# Mutating an antibody Fv against a Spiroplasma DUF1904 protein

The starting design was an antibody Fv placed against a largely helical face of a DUF1904 domain-containing protein from an unclassified Spiroplasma. Every structure and binding effect here was computed, not measured.

Target: MPIIKFSGTTQKQIEEYSKKVDEICELIVAKKENIFFINQDVDVVRGNGEYSIIVNVEWMSRLDKQQIFADHLKSFFGKEGTTVGVIFYDINEKFYLNGKKVG

Starting Fv: VH: EVQLVQSGAEVKKPGASVKVSCKASGYTFTHYFIHWVRQAPGQGLEWMGRILQSFDYTNYAQKFQGRVTMTRDTSISTAYMELSRLRSDDTAVYYCARNWALYWGQGTLVTVSS VL: QSVLTQPPSVSEAPRQRVTISCSGSSSNIGNFDVHWYQQLPGKAPKLLIYYDDERSAGVSDRFSGSKSGTSASLAISGLQSEDEADYYCAAYDESTDEYVFGGGTKLTVL

Backbone model:
């Protein structure tokens, strides 16, 4: 059940990406009602000065899906040479939605 | 209205290949997987694999690995399934479906006979 | 053998109720949603129930789905002759990273 947090993007970029929610959920085995796209609304300053995006993914571990999801994010956000960093955090039965444990 | 329109019926000899097309309309083609499912005469449904439209990712059922190739042409919103080294037990109706089978094409009969 | 097990056939009289079972494992039904399909003779499959118990648009409330543990059920009440069809359950199977269908159940309304 993924919470996907974006740093260095615009709100519009996230909204356009979220239109792919059905394929994203199939790709990473998630339910559409349990996925969140969050704009952290910050700039990313990479040590080499290049424009970069950082994506933090909090989810129930899907180790076999990490590479393909990182590729999916890069395919959308990595245009014009933008660096896309993706970090996965395992959430182990710690997410409750409206009082119900969802993962 | 979401529509998946498949190519017409085909008759093939054993050892040949068949390529079935699935033209999508009524939605943004690059936002959804296309799945391929077949059904032999009098038999149940059998999942063959899926293809992502926005970039190069396919996932084939183990039974068809090495014989099936799924491709797409996003410029014409069309997915393709090619099955090679056909044999008589490949005679079936082949379906494309979107969204893990929420929307189905009309089916394409492929008959393999000598 | 199908990964998901369904009875090959069931029959029941008009206006009665029938259930169709679908038995799987923790790698599929136990942890992932079950979908149900109706296939009329000569037609493509049609989605009836998705996410275990949600009816597809336009599907009568005579159709309902449920799941307990590694087993799922499709119930059809008020049986009508037009309900005669093949019915399939389906789910994702994480052990193979494949989607699987049950073997199908032929419903006859007598």
């Amino acid at each position: 059940m993924p919470i996907i947090k974006f740093s260095g993007t615009t709100q519009k970029q996230i909204e356009e990406y979220s239109k792919k929610v059905d394929e994203i959920c199939e790709l990473i085995v998630a339910k559409k009602e349990n996925i969140f796209f969050i704009n952290q609304d910050v700039d990313v300053v990479r040590g080499n000065g290049e424009y970069s995006i950082i994506v933090n993914v909090e989810w129930m571990s899907r180790l076999d899906k990490q590479q393909i999801f990182a590729d999916h994010l890069k395919s959308f956000f990595g245009k014009e040479g933008t660096t896309v960093g993706v970090i996965f955090y395992d959430i182990n039965e710690k997410f409750y939605l409206n009082g119900k444990k969802v993962g | 209205e979401v529509q998946l329109v498949q190519s017409g019926a085909e008759v093939k000899k054993p050892g040949a290949s068949v390529k079935v097309s699935c033209k999508a309309s009524g939605y943004t083609f690059t936002h959804y997987f296309i799945h391929w499912v077949r059904q032999a005469p009098g038999q149940g449904l059998e999942w063959m694999g899926r293809i992502l439209q926005s970039f190069d990712y396919t996932n084939y059922a183990q039974k068809f690995q090495g014989r099936v190739t799924m491709t797409r042409d996003t410029s014409i919103s069309t997915a393709y399934m090619e099955l090679s080294r056909l044999r008589s037990d490949d005679t079936a109706v082949y379906y494309c479906a979107r969204n893990w089978a929420l929307y189905w094409g009309q089916g394409t009969l492929v008959t393999v006979s000598s | 053998q199908s990964v998901l097990t369904q009875p090959p056939s069931v029959s029941e009289a008009p206006r009665q109720r029938v259930t169709i079972s679908c038995s799987g494992s923790s790698s599929n039904i136990g942890n992932f949603d079950v979908h149900w399909y109706q296939q009329l003779p000569g037609k493509a499959p049609k989605l009836l129930i998705y996410y275990d118990d949600e009816r597809s648009a336009g599907v009568s409330d005579r159709f309902s789905g449920s799941k307990s543990g590694t087993s799922a059920s499709l119930a059809i009440s008020g049986l009508q002759s037009e309900d005669e069809a093949d019915y399939y359950c389906a789910a994702y199977d994480e052990s193979t990273d494949e989607y699987v269908f049950g073997g199908g159940t032929k419903l006859t309304v007598l």

Binder residues are labelled HC (heavy chain) or LC (light chain), numbered sequentially along each. Unlabelled residues belong to the target.

The HC dominated the interface. Its CDR-H1 lay along the helix running through K19 to L27, while CDR-H2 reached across to a second helix carrying I68 and H72. The LC met the loop at V29 and K31, and paired LC D97 with K65.

## HC R50→H

HC R50, in CDR-H2, formed a salt bridge with E26 and hydrogen-bonded to its backbone, but sat near the like-charged K65. The predicted result was parity, so the starting design stayed.

Histidine rested against E26 and hydrogen-bonded to it. That contact, plus relief from K65, perhaps offset the lost salt bridge.

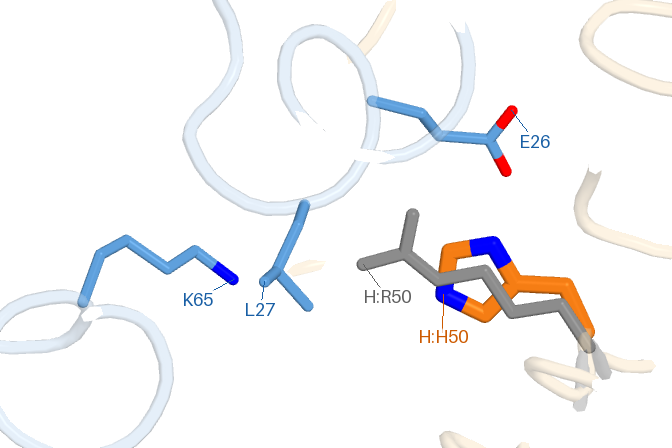
HC R50→H near E26, L27 and K65, with the old side chain gray, the new one orange and target residues blue. The close-ups each come from a single predicted structure, whose polar contacts are dashed; the text follows the consensus of the predictions, so the two can differ.

## HC H31→S and HC Y57→I

HC H31, in CDR-H1, touched K19 and K20 and hydrogen-bonded to the K19 backbone. HC Y57, in CDR-H2, covered L27 and I68. Once both were replaced, the modelled grip was far looser.

The mutant could not be placed reliably, so there were no contacts to explain the loss.

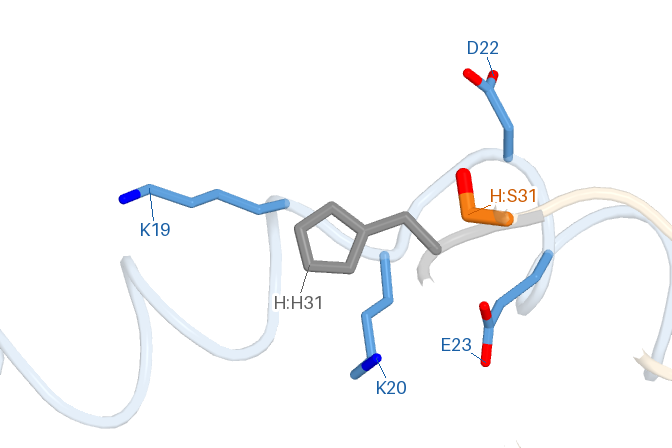
HC H31→S beside K19, K20, D22 and E23.

## HC Y57→F and LC Y92→E

HC Y57 lay over L27 and I68, and LC Y92, in CDR-L3, leaned on V29. This pair pushed predicted binding sharply downward.

Again, no dependable pose emerged. Putting a charge beside hydrophobic V29 seemed more drastic than removing a hydroxyl, but neither was tested alone.

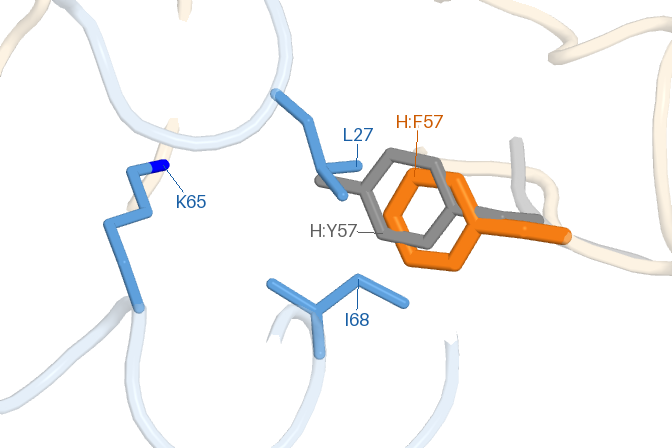
HC Y57→F with L27, K65 and I68.

## HC Y32→M and LC Y92→E

HC Y32, in CDR-H1, touched D22 and made a backbone hydrogen bond to E23, while LC Y92 contacted V29. Following these mutations, the Fv was expected to bind far less tightly.

Its placement was uncertain too. Two large losses sharing LC Y92→E cast suspicion on that glutamate without isolating it.

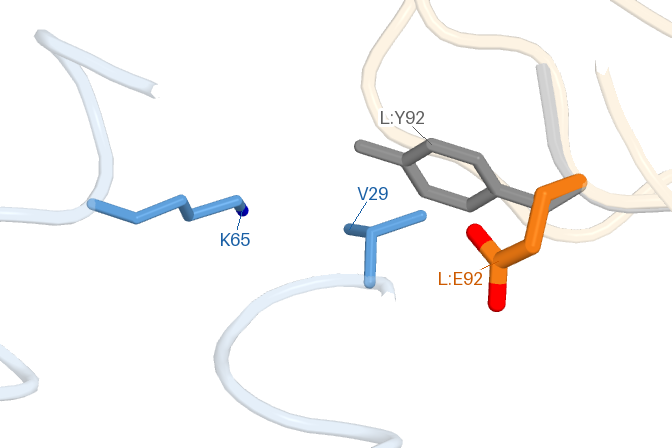
LC Y92→E near V29 and K65, with the mutant overlaid on the earlier design's pose.

## HC H31→N and HC L52→A

HC H31 engaged K19 and K20, and HC L52, in CDR-H2, pressed against E23. With these mutations introduced, predicted binding improved, making this the best design so far.

HC N31 touched and hydrogen-bonded to K20, while HC A52 only grazed E23. HC F55 gained L27 but left I68 and S75, and HC Y32 lost its bond to E23. An amide suits lysine, and less hydrophobic bulk may suit charged E23, but the credit could not be divided.

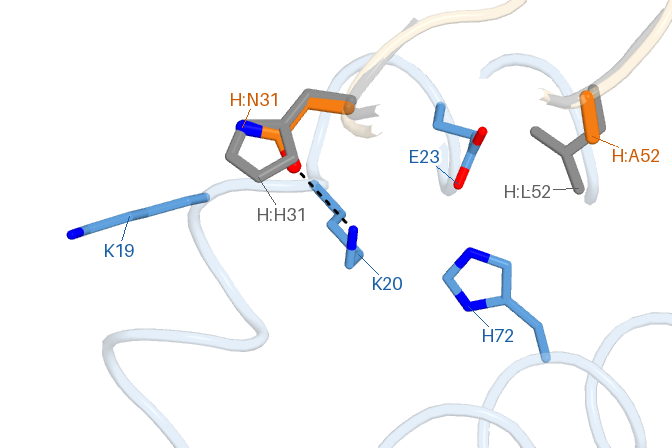
HC H31→N and HC L52→A among K19, K20, E23 and H72.

## HC F55→I and LC E54→K

HC F55, in CDR-H2, now touched L27, D71 and H72. LC E54, in CDR-L2, had no lasting target contact. The prediction was a gain in affinity, and both mutations were kept.

HC I55 contacted L27, I68 and H72, suggesting that a branched aliphatic side chain fitted well between the helices. HC S54 gained a backbone bond to E23, and LC Y92 lost a hydrogen bond to K65. LC K54 stayed out of contact, though a longer-range charge effect remained possible.

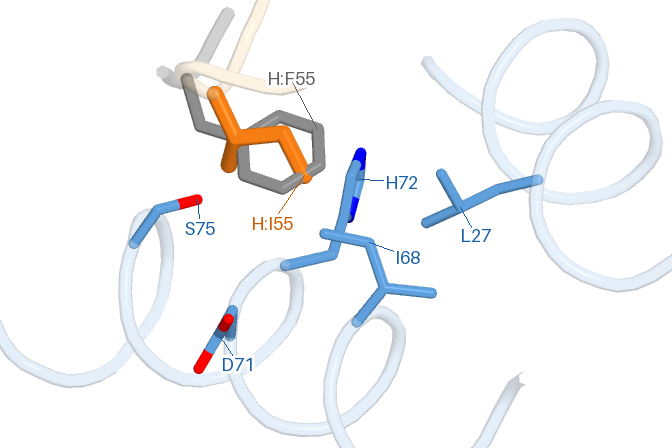
HC F55→I among L27, I68, D71, H72 and S75.

## HC S54→T

HC S54, in CDR-H2, hydrogen-bonded to K20 and E23. Once it became threonine, the modelled grip tightened, and this mutant became the best design so far.

HC T54 kept those bonds, added a backbone bond to S75 and touched H72, while HC I55 picked up D71. The extra methyl probably filled space without sacrificing the hydroxyl. All remaining mutants were built on this design.

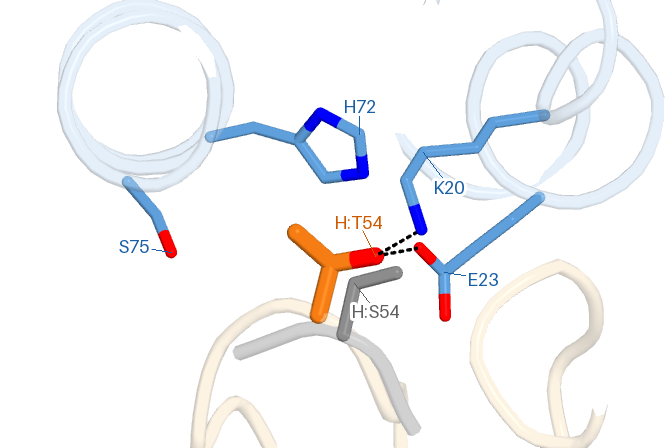
HC S54→T with K20, E23, H72 and S75.

## HC R50→K and HC Y57→S

HC R50 held E26, and HC Y57 spanned L27 and I68. Together, the mutations moved predicted binding downward.

Lysine kept the bond to the E26 backbone but lost the salt bridge, so positive charge alone apparently could not replace arginine. Serine reached I68 but not L27. LC D97 also ended up near the like-charged D64.

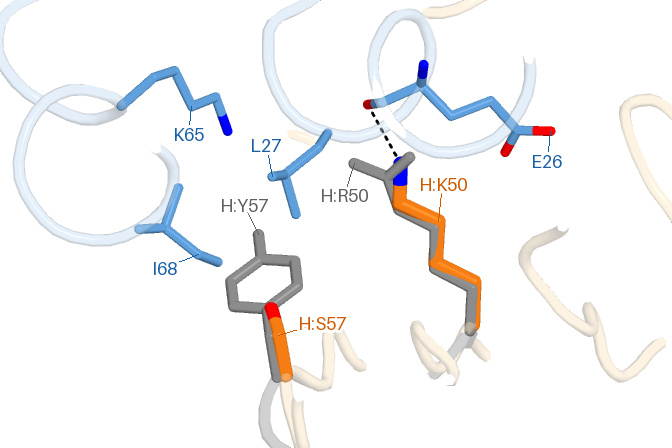
HC R50→K and HC Y57→S with E26, L27, K65 and I68.

## HC I55→Y and LC Y99→P

HC I55 contacted L27, I68, D71 and H72, and LC Y99, in CDR-L3, hydrogen-bonded to E26. After these mutations, the Fv was expected to bind much more weakly.

HC Y55 bonded to the I68 backbone and lay against D71, H72 and S75, abandoning L27. Proline offered E26 nothing, although HC W100 now leaned on it. HC T54 lost its S75 bond, and LC D97 approached D64. Any of these losses or repulsions could have contributed.

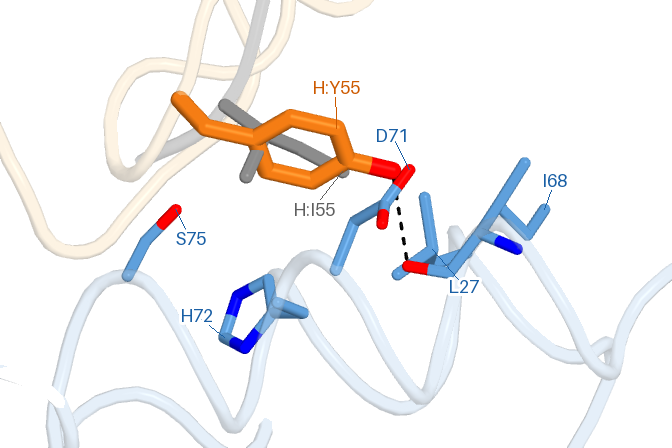
HC I55→Y among L27, I68, D71, H72 and S75.

## HC T30→D and HC R50→T

HC T30, in CDR-H1, made a backbone bond to K20, and HC R50 gripped E26. With this pair introduced, computed binding was greatly weakened.

Aspartate preserved the K20 bond, but threonine lost touch with the target, and LC D97 again neared D64. Unlike histidine earlier, threonine was probably too short to reach E26.

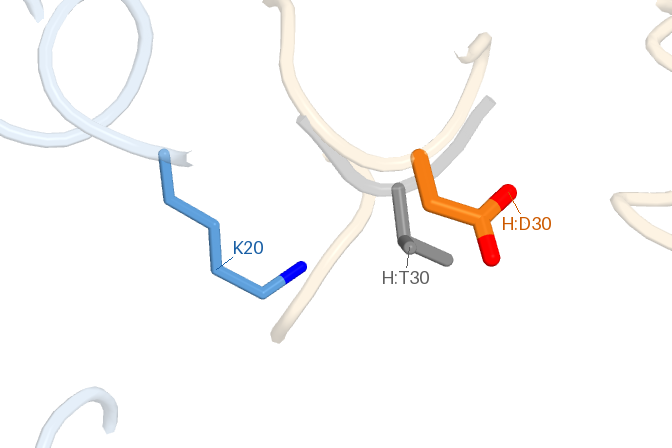
HC T30→D beside K20.

## HC Y32→S and LC Y99→F

HC Y32 rested on D22, and LC Y99 hydrogen-bonded to E26. The predicted result was a loss of affinity.

Serine merely brushed D22 and E23, and phenylalanine lacked the hydroxyl for bonding to E26. New contact between HC W100 and E26 apparently did not compensate.

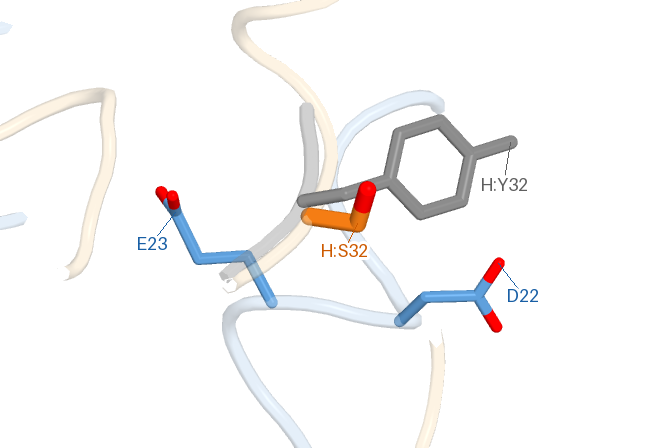
HC Y32→S near D22 and E23.

## LC F32→Y and LC Y92→I

LC F32, in CDR-L1, and LC Y92 both touched V29. Once they were mutated, the modelled grip loosened.

LC Y32 kept its contact, but LC I92 made none that persisted. Position 92 may need reach as well as hydrophobicity.

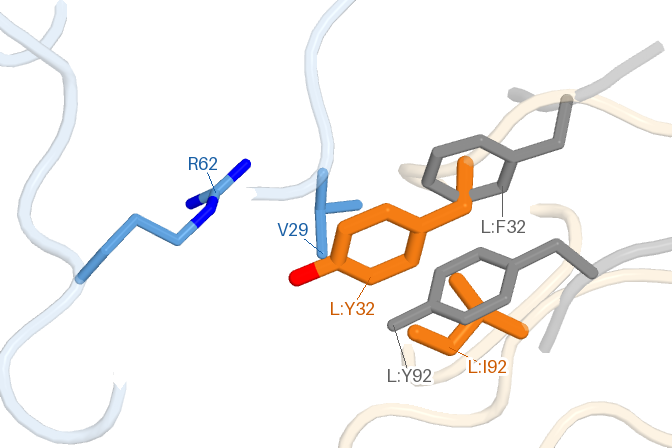
LC F32→Y and LC Y92→I with V29 and R62.

## HC T54→S and LC E94→G

HC T54 linked K20, E23, H72 and S75, while LC E94, in CDR-L3, only skimmed R62. These mutations sent predicted binding downward.

Serine retained only its E23 bonds, HC I55 lost D71, and glycine made no stable contact. This agreed with the earlier isolated gain from threonine, though glycine may also have mattered.

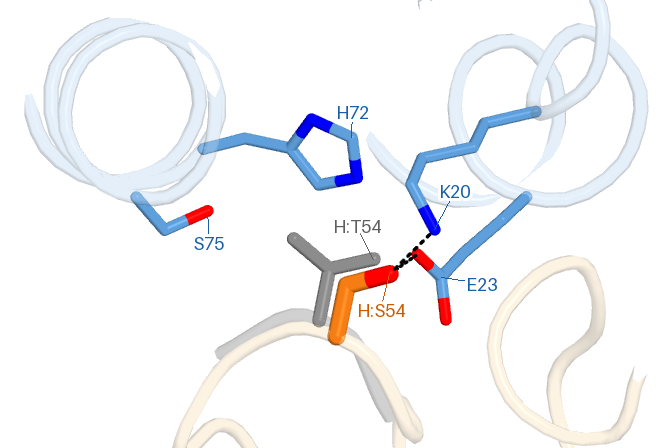
HC T54→S with K20, E23, H72 and S75.

## HC F33→L and LC Y99→R

HC F33, in CDR-H1, sat against E23, E26 and L27, and LC Y99 bonded to E26. Following the mutations, the Fv was expected to bind less tightly.

Leucine kept all three neighbours, and arginine formed a salt bridge with E26. HC A52 gained L27, while HC I55 lost I68. These contacts did not clearly explain the decline.

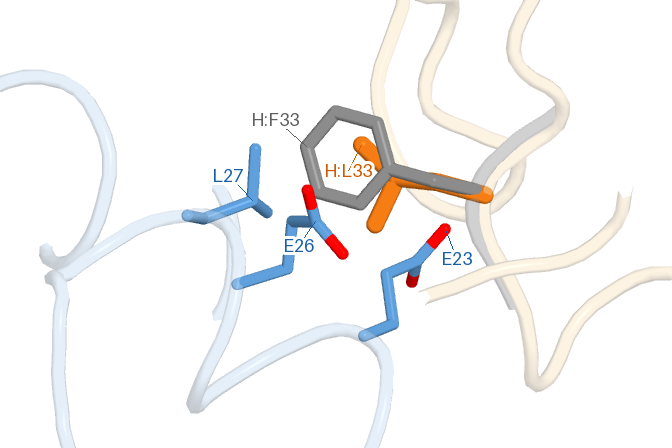
HC F33→L against E23, E26 and L27.

## HC N31→S and HC T54→W

HC N31 bonded to K20, and HC T54 to K20, E23 and S75. With both replaced, predicted binding was much weaker.

Serine bonded to the K19 backbone instead. Tryptophan touched K20, H72, S75 and F76 and bonded to S75, but only its backbone still bonded to E23, and HC I55 lost D71. The added bulk apparently did not repay the lost hydrogen bonds to K20 and E23.

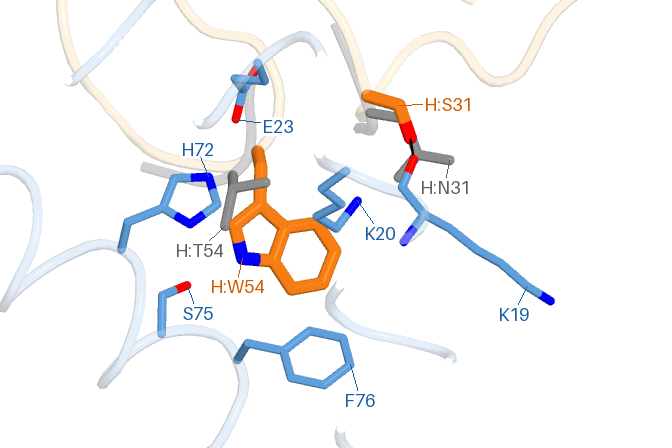
HC T54→W and HC N31→S among K19, K20, E23, H72, S75 and F76.

## The final design and what the predictions favor

The best design overall carried HC H31→N, HC L52→A, HC S54→T, HC F55→I and LC E54→K. Its predicted binding was far better than the start's, with a confidently modelled interface.

Final Fv: VH: EVQLVQSGAEVKKPGASVKVSCKASGYTFTNYFIHWVRQAPGQGLEWMGRIAQTIDYTNYAQKFQGRVTMTRDTSISTAYMELSRLRSDDTAVYYCARNWALYWGQGTLVTVSS VL: QSVLTQPPSVSEAPRQRVTISCSGSSSNIGNFDVHWYQQLPGKAPKLLIYYDDKRSAGVSDRFSGSKSGTSASLAISGLQSEDEADYYCAAYDESTDEYVFGGGTKLTVL

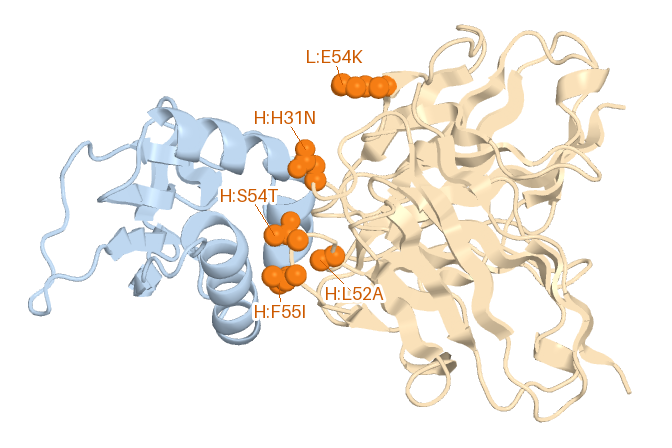
The final complex, with the target pale blue, the binder pale orange and mutated side chains as orange spheres.

The predictions favored compact polar side chains facing K20 and E23: asparagine at HC 31 and threonine at HC 54, beside a small HC A52. Only the threonine's benefit was isolated. Around L27 and I68 they favored hydrophobic cover from HC F33, HC I55 and HC Y57, and at V29 the rings of LC F32 and LC Y92. E26 was best surrounded by hydrogen-bond donors that could reach it: HC H35, HC R50 (histidine did about as well in the starting design) and LC Y99.

Judging from paired mutations, the things to avoid were short side chains at HC 32, HC 50 or HC 57, tryptophan at HC 54, charge at LC 92, and removing the hydroxyl of LC Y99.